# Fitting a minibinder to a halobacterial output domain

The target was a halobacterial output domain-containing protein from Natronolimnobius. Its site combined a largely hydrophobic helical surface with flanking loops rich in acidic residues.

Target sequence: MPDITSRKTDRLVVIDTDIGHSLYYDPGRGTYHSWYDSEAYEPITTRLLVGVATALETEIADLEALGDHINPDALNALCTHWGAESRTVSGSVSFRYERCQITVDADGEIIIDPRDEVPL

The starting 69-residue minibinder: PSEKELEEARELMLIFIRAIYGPSARILSVEAREKNGRRFYEAVFSFYDKNGNLIIKTSKFNEFRRRRR

The predicted pose of the binder on its target:
């Protein structure tokens, strides 16, 4: 039973965050990736904030309030719904936050594309 | 968790809560909980929404993992 499929994380660089969240960097796209655990109690907004702060090399306390850009309760509820349907749910939501393009999909992936790289 | 651990977790949770809901957010209480061998925190907090209404919510936060060494 060999695994012949290259996993998405096989080409990614692991970034160890200060609070223990796993974050992955794709040097080919310049994007940051995280996967939330639908069986954990952690809200997706926490992982999203860690990812954005890391991508921008800034502090979470210095970020604009996420709730000014997307309803955080609606986002959490959608991700909870996706996680509860383990088989056939599909979909994604995309929005801009802190000059990043953010995509969250039903596979549990958070994609952070830092559009403006001037601070880096 | 010790009182020190709880206070450190509370401080970090407030940073996240304010980054989500805005600088008006305040933590009203935090309790350490455990279910199925998993430890987490449950925070009750308040903030003002865009319409100026005071909102009270509860959120769960996984135990924050410390850096090794």

In the starting model, the binder's first helix laid Ile15, Phe16, Ala19 and Ile20 across the surface around target Leu49 and Ile60. Binder Tyr21 and Lys57 engaged target Asp73, the binder's strands met target Tyr41, and its tail reached target Asp18 and Gly20.

All structures and outcomes here were computed, and none was confirmed by experiment. Each round introduced mutations into the parent sequence, meaning the best binder up to that point.

## Round 1

L12I+F16L+A19R+I20F was predicted to destabilize the complex severely. Binder Phe16 had rested among target Leu49, Val50 and Ile60, while binder Ala19 and Ile20 made backbone hydrogen bonds to target Leu66 and Gly67. The variant could not be placed reliably. Larger side chains may have prevented that close approach, although no single mutation could be blamed.

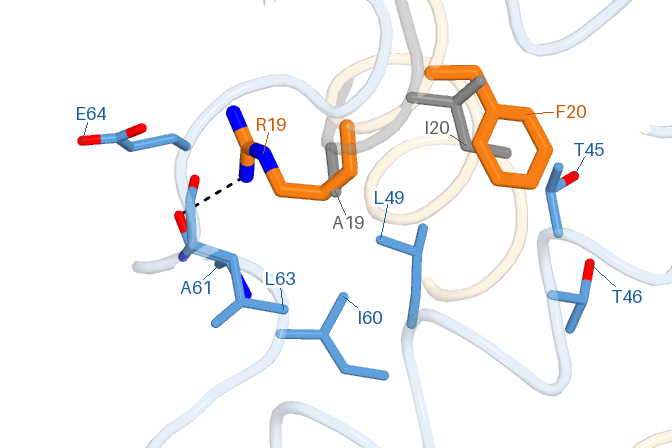
A19R and I20F near target Thr45, Leu49 and Ile60, with old side chains in gray, new ones in orange and target residues in blue. In every panel, a dashed line is a polar contact in that particular model; the text goes by what most predictions agree on, which may be fewer bonds.

## Round 2

K35E+R65T left the prediction essentially unchanged. Binder position 35, on the first strand, only grazed target Tyr41 with either charge. In the tail, Arg65 had lain against target Gly20, whereas threonine brushed target Asp18, Ile19 and Gly20.

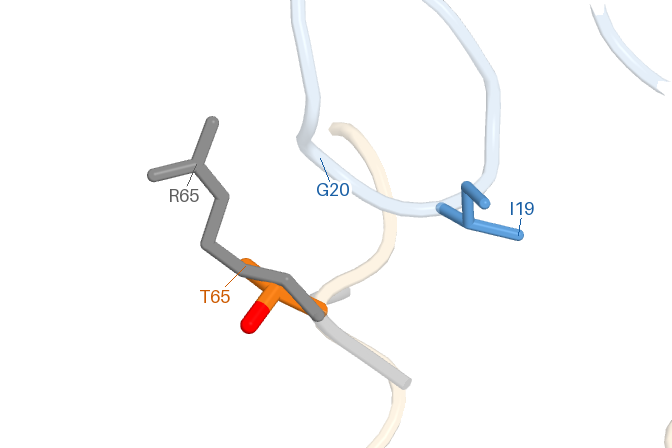
R65T beside target Ile19 and Gly20.

## Round 3

F40Y+K50N+K60M+N62D came out level with the parent sequence. Binder Tyr40 and Met60 preserved the packing against target Tyr41, and binder position 50 stayed off the interface. Binder Asp62 exchanged a hydrogen bond to target Glu42 for one to the backbone of target Tyr41, but its charge sat near that glutamate, possibly cancelling any benefit.

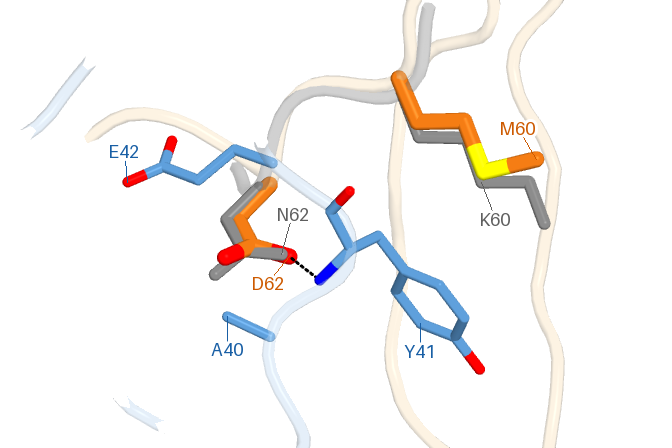
N62D and K60M with target Ala40, Tyr41 and Glu42.

## Round 4

L12Y+A19Y+N62Y+R67Y brought a large predicted loss. No dependable pose emerged, so the new contacts were unknown. Binder Ala19 had fitted against target Leu49, where a tyrosine ring might well lack room, but the mutations also replaced binder Asn62, a hydrogen-bond partner of target Glu42.

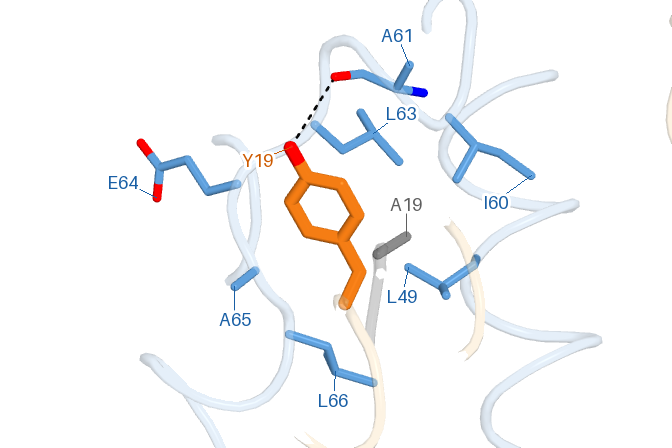
A19Y among target Leu49, Ile60 and Leu66.

## Round 5

K35F+F64L made no appreciable difference to predicted binding. Binder Phe35 skimmed target Tyr41 just as the lysine had, and neither hydrophobic residue at binder position 64 found a lasting partner. Binder Phe61 picked up a contact with target Pro43, to no evident advantage.

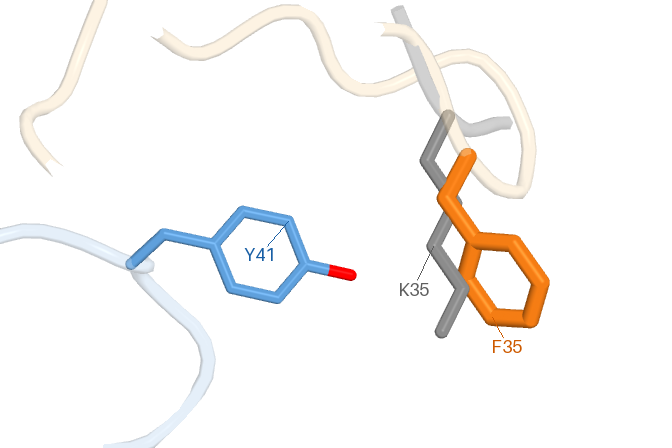
K35F next to target Tyr41.

## Round 6

With L12E+Y21W, the prediction held steady. Binder position 12 remained at the fringe of target Ile19. Binder Trp21 covered target Pro72 and Asp73 as tyrosine had, but lacked the hydrogen bond to the aspartate, suggesting that ring packing could suffice here.

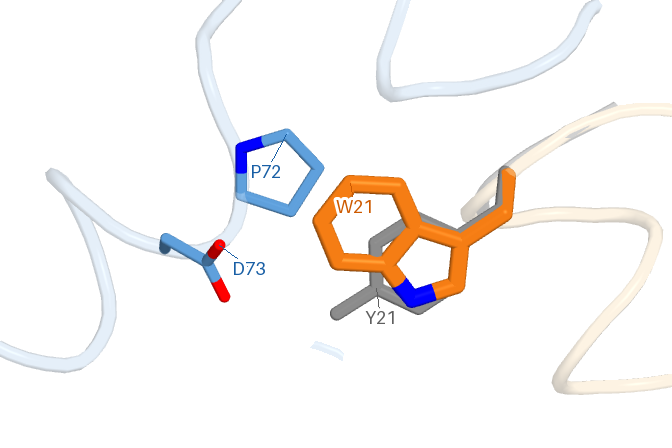
Y21W against target Pro72 and Asp73.

## Round 7

M13A+I20T+K60N+R69Q was predicted to strengthen binding, and the variant became the parent sequence. Binder Thr20 gave up isoleucine's contacts with target Thr45 and Leu49 but retained those with target Gly67 and Pro72. On the third strand, Asn60 added a hydrogen bond to the backbone of target Tyr41, a role suited to a short amide.

Binder Lys35 and Asn36 also engaged that tyrosine, and binder Arg67 formed a salt bridge with target Asp18. Binder positions 13 and 69 made no persistent contact. A better hold on the target's loops may explain the gain, though the four mutations were not tested separately.

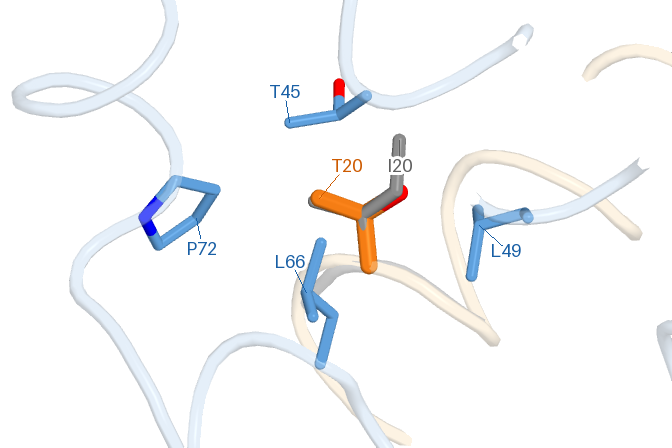
I20T with target Thr45, Leu49, Leu66 and Pro72.

## Round 8

F16L+T20Y+Y21F+R67H fell far behind in the prediction. It shrank binder Phe16 on the hydrophobic patch, enlarged binder Thr20 beside target Pro72, and removed the groups at binder positions 21 and 67 that had bonded to target Asp73 and Asp18. No trustworthy pose remained. Like round 1, it paired Leu16 with an aromatic at position 20 of the binder, hinting at a poor helix fit.

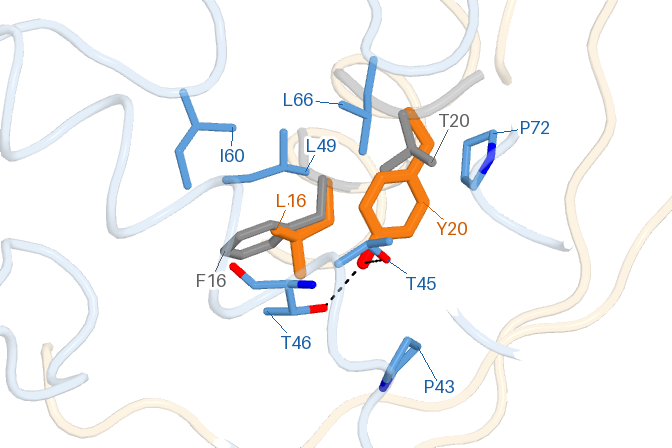
T20Y and F16L near target Thr46, Leu49, Ile60 and Pro72.

## Round 9

G22Y+K35Y+R38H+F40L was expected to hurt binding. Arg38, on the binder's second strand, had formed a salt bridge with target Asp37 and a hydrogen bond to the backbone of target Glu39. Histidine, shorter and mostly neutral, kept neither, and binder Asn60 also lost its hydrogen bond. Binder Tyr35 and Leu40 still met target Tyr41, making the polar losses the likelier cause.

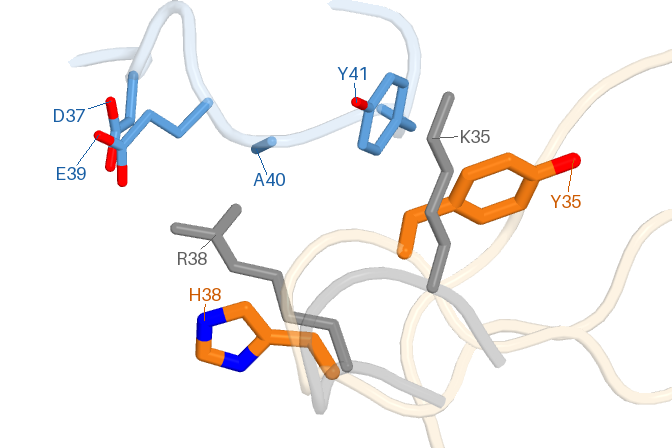
R38H and K35Y beside target Asp37, Glu39 and Tyr41.

## Round 10

K35R+R65T produced neither a predicted gain nor a loss. Binder Arg35 added a backbone hydrogen bond to target Tyr41, while binder Thr65 remained loosely associated and binder Arg67 lost its salt bridge to target Asp18. These changes may have offset one another.

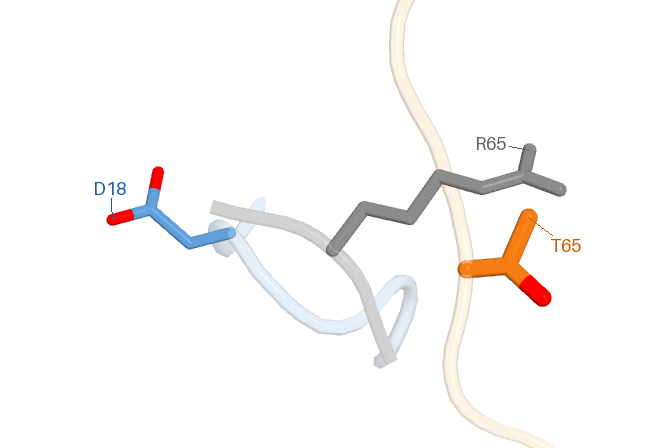
R65T near target Asp18.

## Round 11

A19E+S59M+F61R+R67K was predicted to weaken binding drastically. The variant had no reliable placement. Replacing binder Ala19 with glutamate would bring both bulk and charge toward target Leu49, a plausible penalty, although the third-strand mutations could also have disturbed the binder's fold.

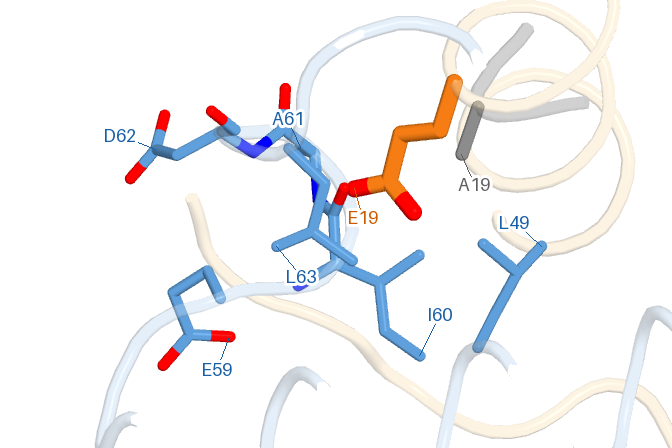
A19E near target Leu49, Glu59 and Ile60, with the variant laid onto the earlier design's pose.

## Round 12

F64E+R65T was predicted to stabilize the complex and was carried forward as the parent sequence. Both tail positions had been only marginally in contact. Now binder Glu64 made a backbone-to-backbone hydrogen bond with target Gly20, and binder Thr65 sat against target Ile19 while hydrogen-bonding to target His21 and Glu42. Binder Phe61 reached target Thr46, though binder Arg67 lost its salt bridge.

Threonine's methyl and hydroxyl groups suit such mixed surroundings. Yet R65T had brought no gain in rounds 2 and 10, so F64E probably helped the tail settle, alone or in concert with it.

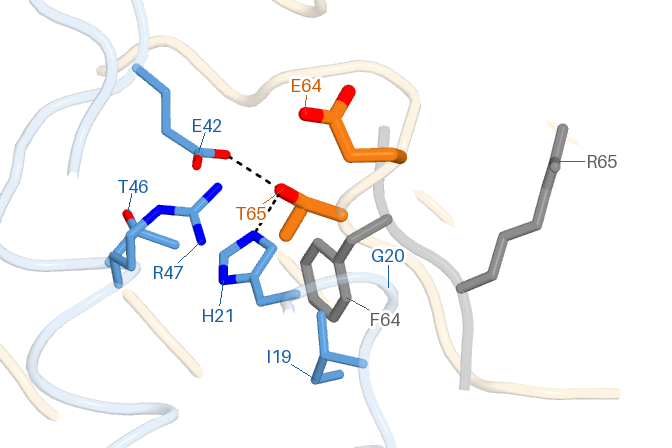
R65T and F64E with target Ile19, Gly20, His21 and Glu42, the old binder laid onto the new pose.

## Round 13

K57R+E64D roughly matched the parent sequence in the prediction. Both mutations conserved charge. Binder Arg57 maintained the salt bridge to target Asp73, and binder Asp64 traded the backbone bond with target Gly20 for a hydrogen bond to target His21.

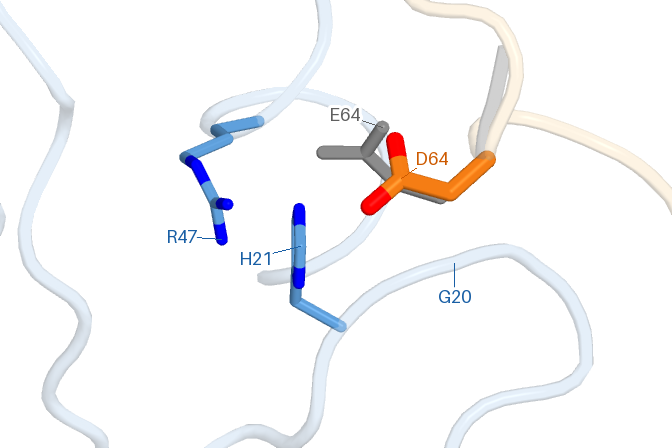
E64D near target Gly20, His21 and Arg47.

## Round 14

K35P+R38V+E64F+R68E came out behind in the prediction. Binder Val38 made none of arginine's contacts with the acidic loop, echoing round 9. In the tail, Phe64 leaned on target Ile19 but lost the bond to target Gly20, and binder Glu68 lost the backbone bond to target Asp18, perhaps through charge repulsion. Either region could have been responsible.

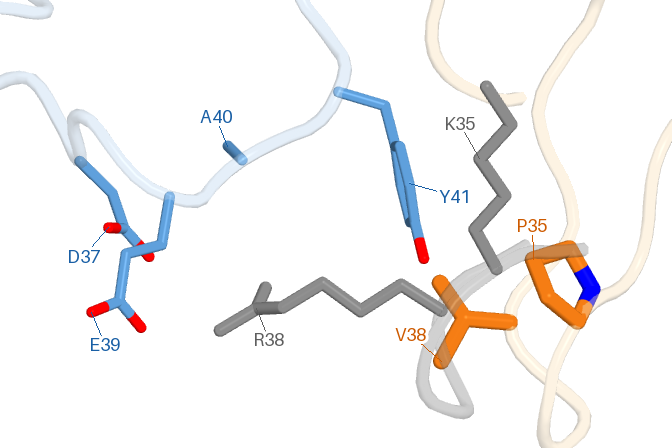
R38V and K35P with target Asp37, Glu39 and Tyr41.

## Round 15

For A19L+F61D, the predicted loss was large, and no credible pose was found. Every variant that enlarged binder Ala19 had now fared this way, consistent with tight space beside target Leu49. Still, each carried other mutations, and here a charge replaced the binder ring that had rested on target Thr46.

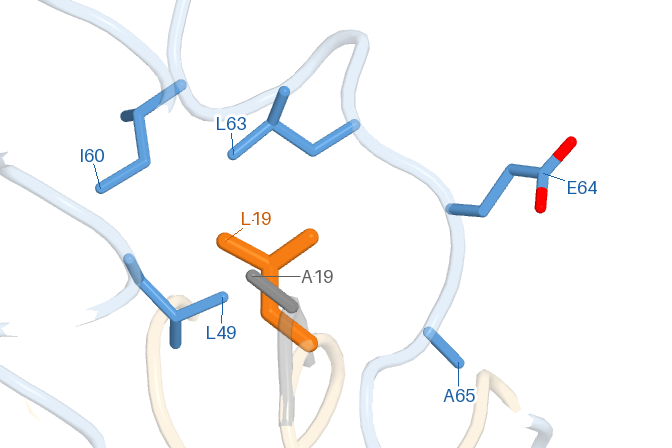
A19L beside target Leu49, Ile60 and Leu63.

## Round 16

R38Q+K57E+S59G+R66E was expected to hurt binding badly. Binder Gln38 kept the hydrogen bond to target Glu39 but could not form the salt bridge with target Asp37. Binder Glu57 faced target Asp73 with a like charge, and binder Glu66 let go of target Gly20. Stripping positive charge from a face that met so many acids was the likely problem.

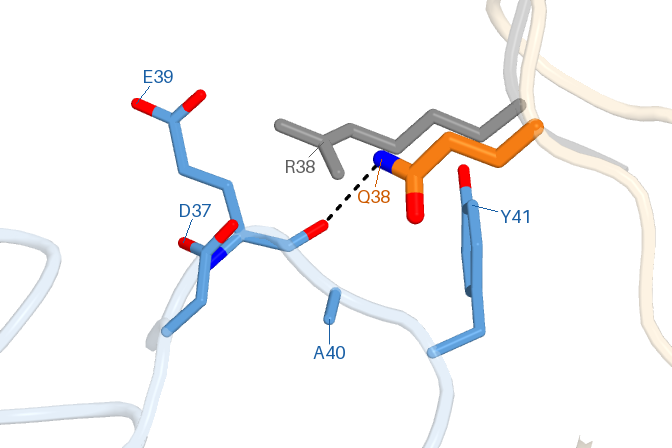
R38Q near target Asp37, Glu39 and Tyr41.

## Round 17

F16E+Y21R+K35E+E64K was predicted to destabilize the complex greatly. Binder Glu16 hydrogen-bonded to target Thr46 but abandoned target Leu49, Val50 and Ile60, as one would expect of a carboxylate on a nonpolar surface. Binder Lys64 disengaged as well. A new salt bridge from binder Arg21 to target Asp73 apparently could not compensate.

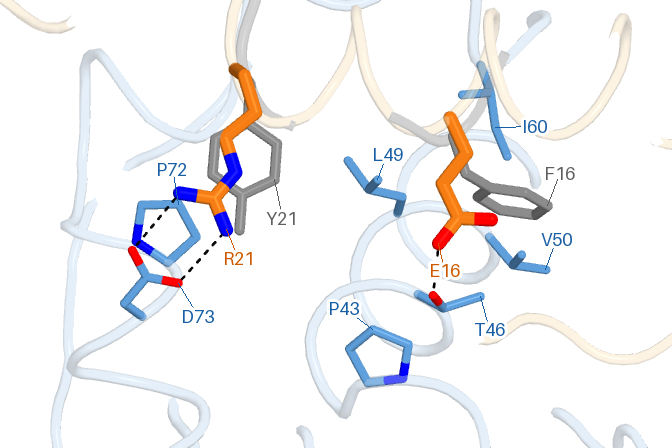
F16E and Y21R with target Thr46, Leu49, Pro72 and Asp73.

## Round 18

I15F+F16W ended far behind the parent sequence in the prediction. Binder Trp16 kept phenylalanine's partners and even reached target Ile19. However, binder Phe15 lost target Ala61, while binder Leu12 and Ala19 came off target Ile19 and Leu49, respectively. The larger rings may have wedged the helix out of position.

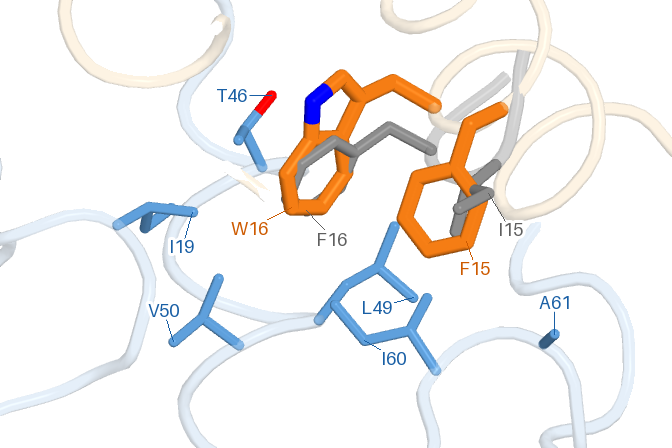
F16W and I15F among target Ile19, Leu49, Ile60 and Ala61.

## Round 19

N60R+E64N was predicted to weaken binding. Binder Arg60 still lay against target Tyr41 but no longer bonded to its backbone, and binder Asn64 lost the bond to target Gly20. Interactions acquired in rounds 7 and 12 thus disappeared together, which supported their importance without separating their contributions.

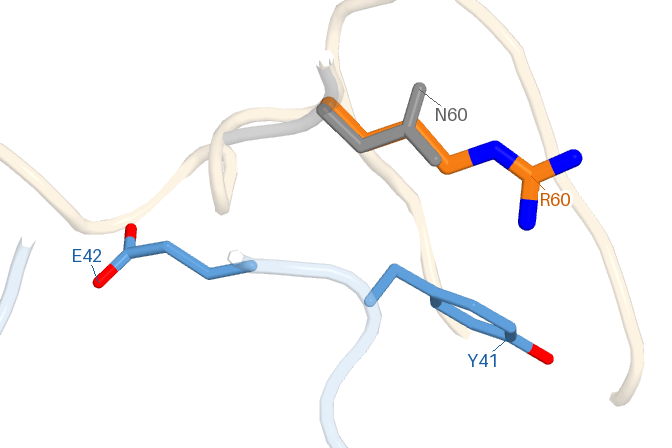
N60R beside target Tyr41 and Glu42.

## The final design

The best design was that of round 12, carrying M13A+I20T+K60N+F64E+R65T+R69Q. It came out far ahead of the start in the prediction, with a confidently modelled interface.

Final sequence: PSEKELEEARELALIFIRATYGPSARILSVEAREKNGRRFYEAVFSFYDKNGNLIIKTSNFNEETRRRQ

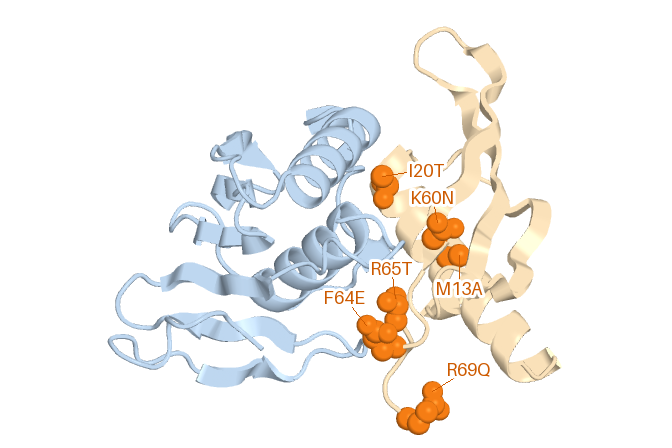
The whole final complex, with the target pale blue, the binder pale orange and side chains that differ from the start as orange spheres.

## What this target wants from a binder

The predictions favored a closely fitted helix on the patch around target Leu49 and Ile60, with binder Ile15, Phe16 and a small Ala19. Binder position 20 accommodated isoleucine or threonine, and position 21 tyrosine or tryptophan over target Pro72.

Around that core, they favored long, positive side chains on the binder: arginine at 38 for target Asp37, and lysine or arginine at 57 for target Asp73. Both gains came with new hydrogen bonds to the target's loops, involving binder Asn60 at target Tyr41, and binder Glu64 and Thr65 around target Gly20 and His21. Aspartate appeared to serve equally at binder position 64.

Because mutations always came in groups, the individual warnings are inferences. The predictions argued against extra bulk at binder positions 15, 16, 19 and 20, a smaller or charged residue at 16, charge at 61, shorter side chains at 38, and an acid at 57.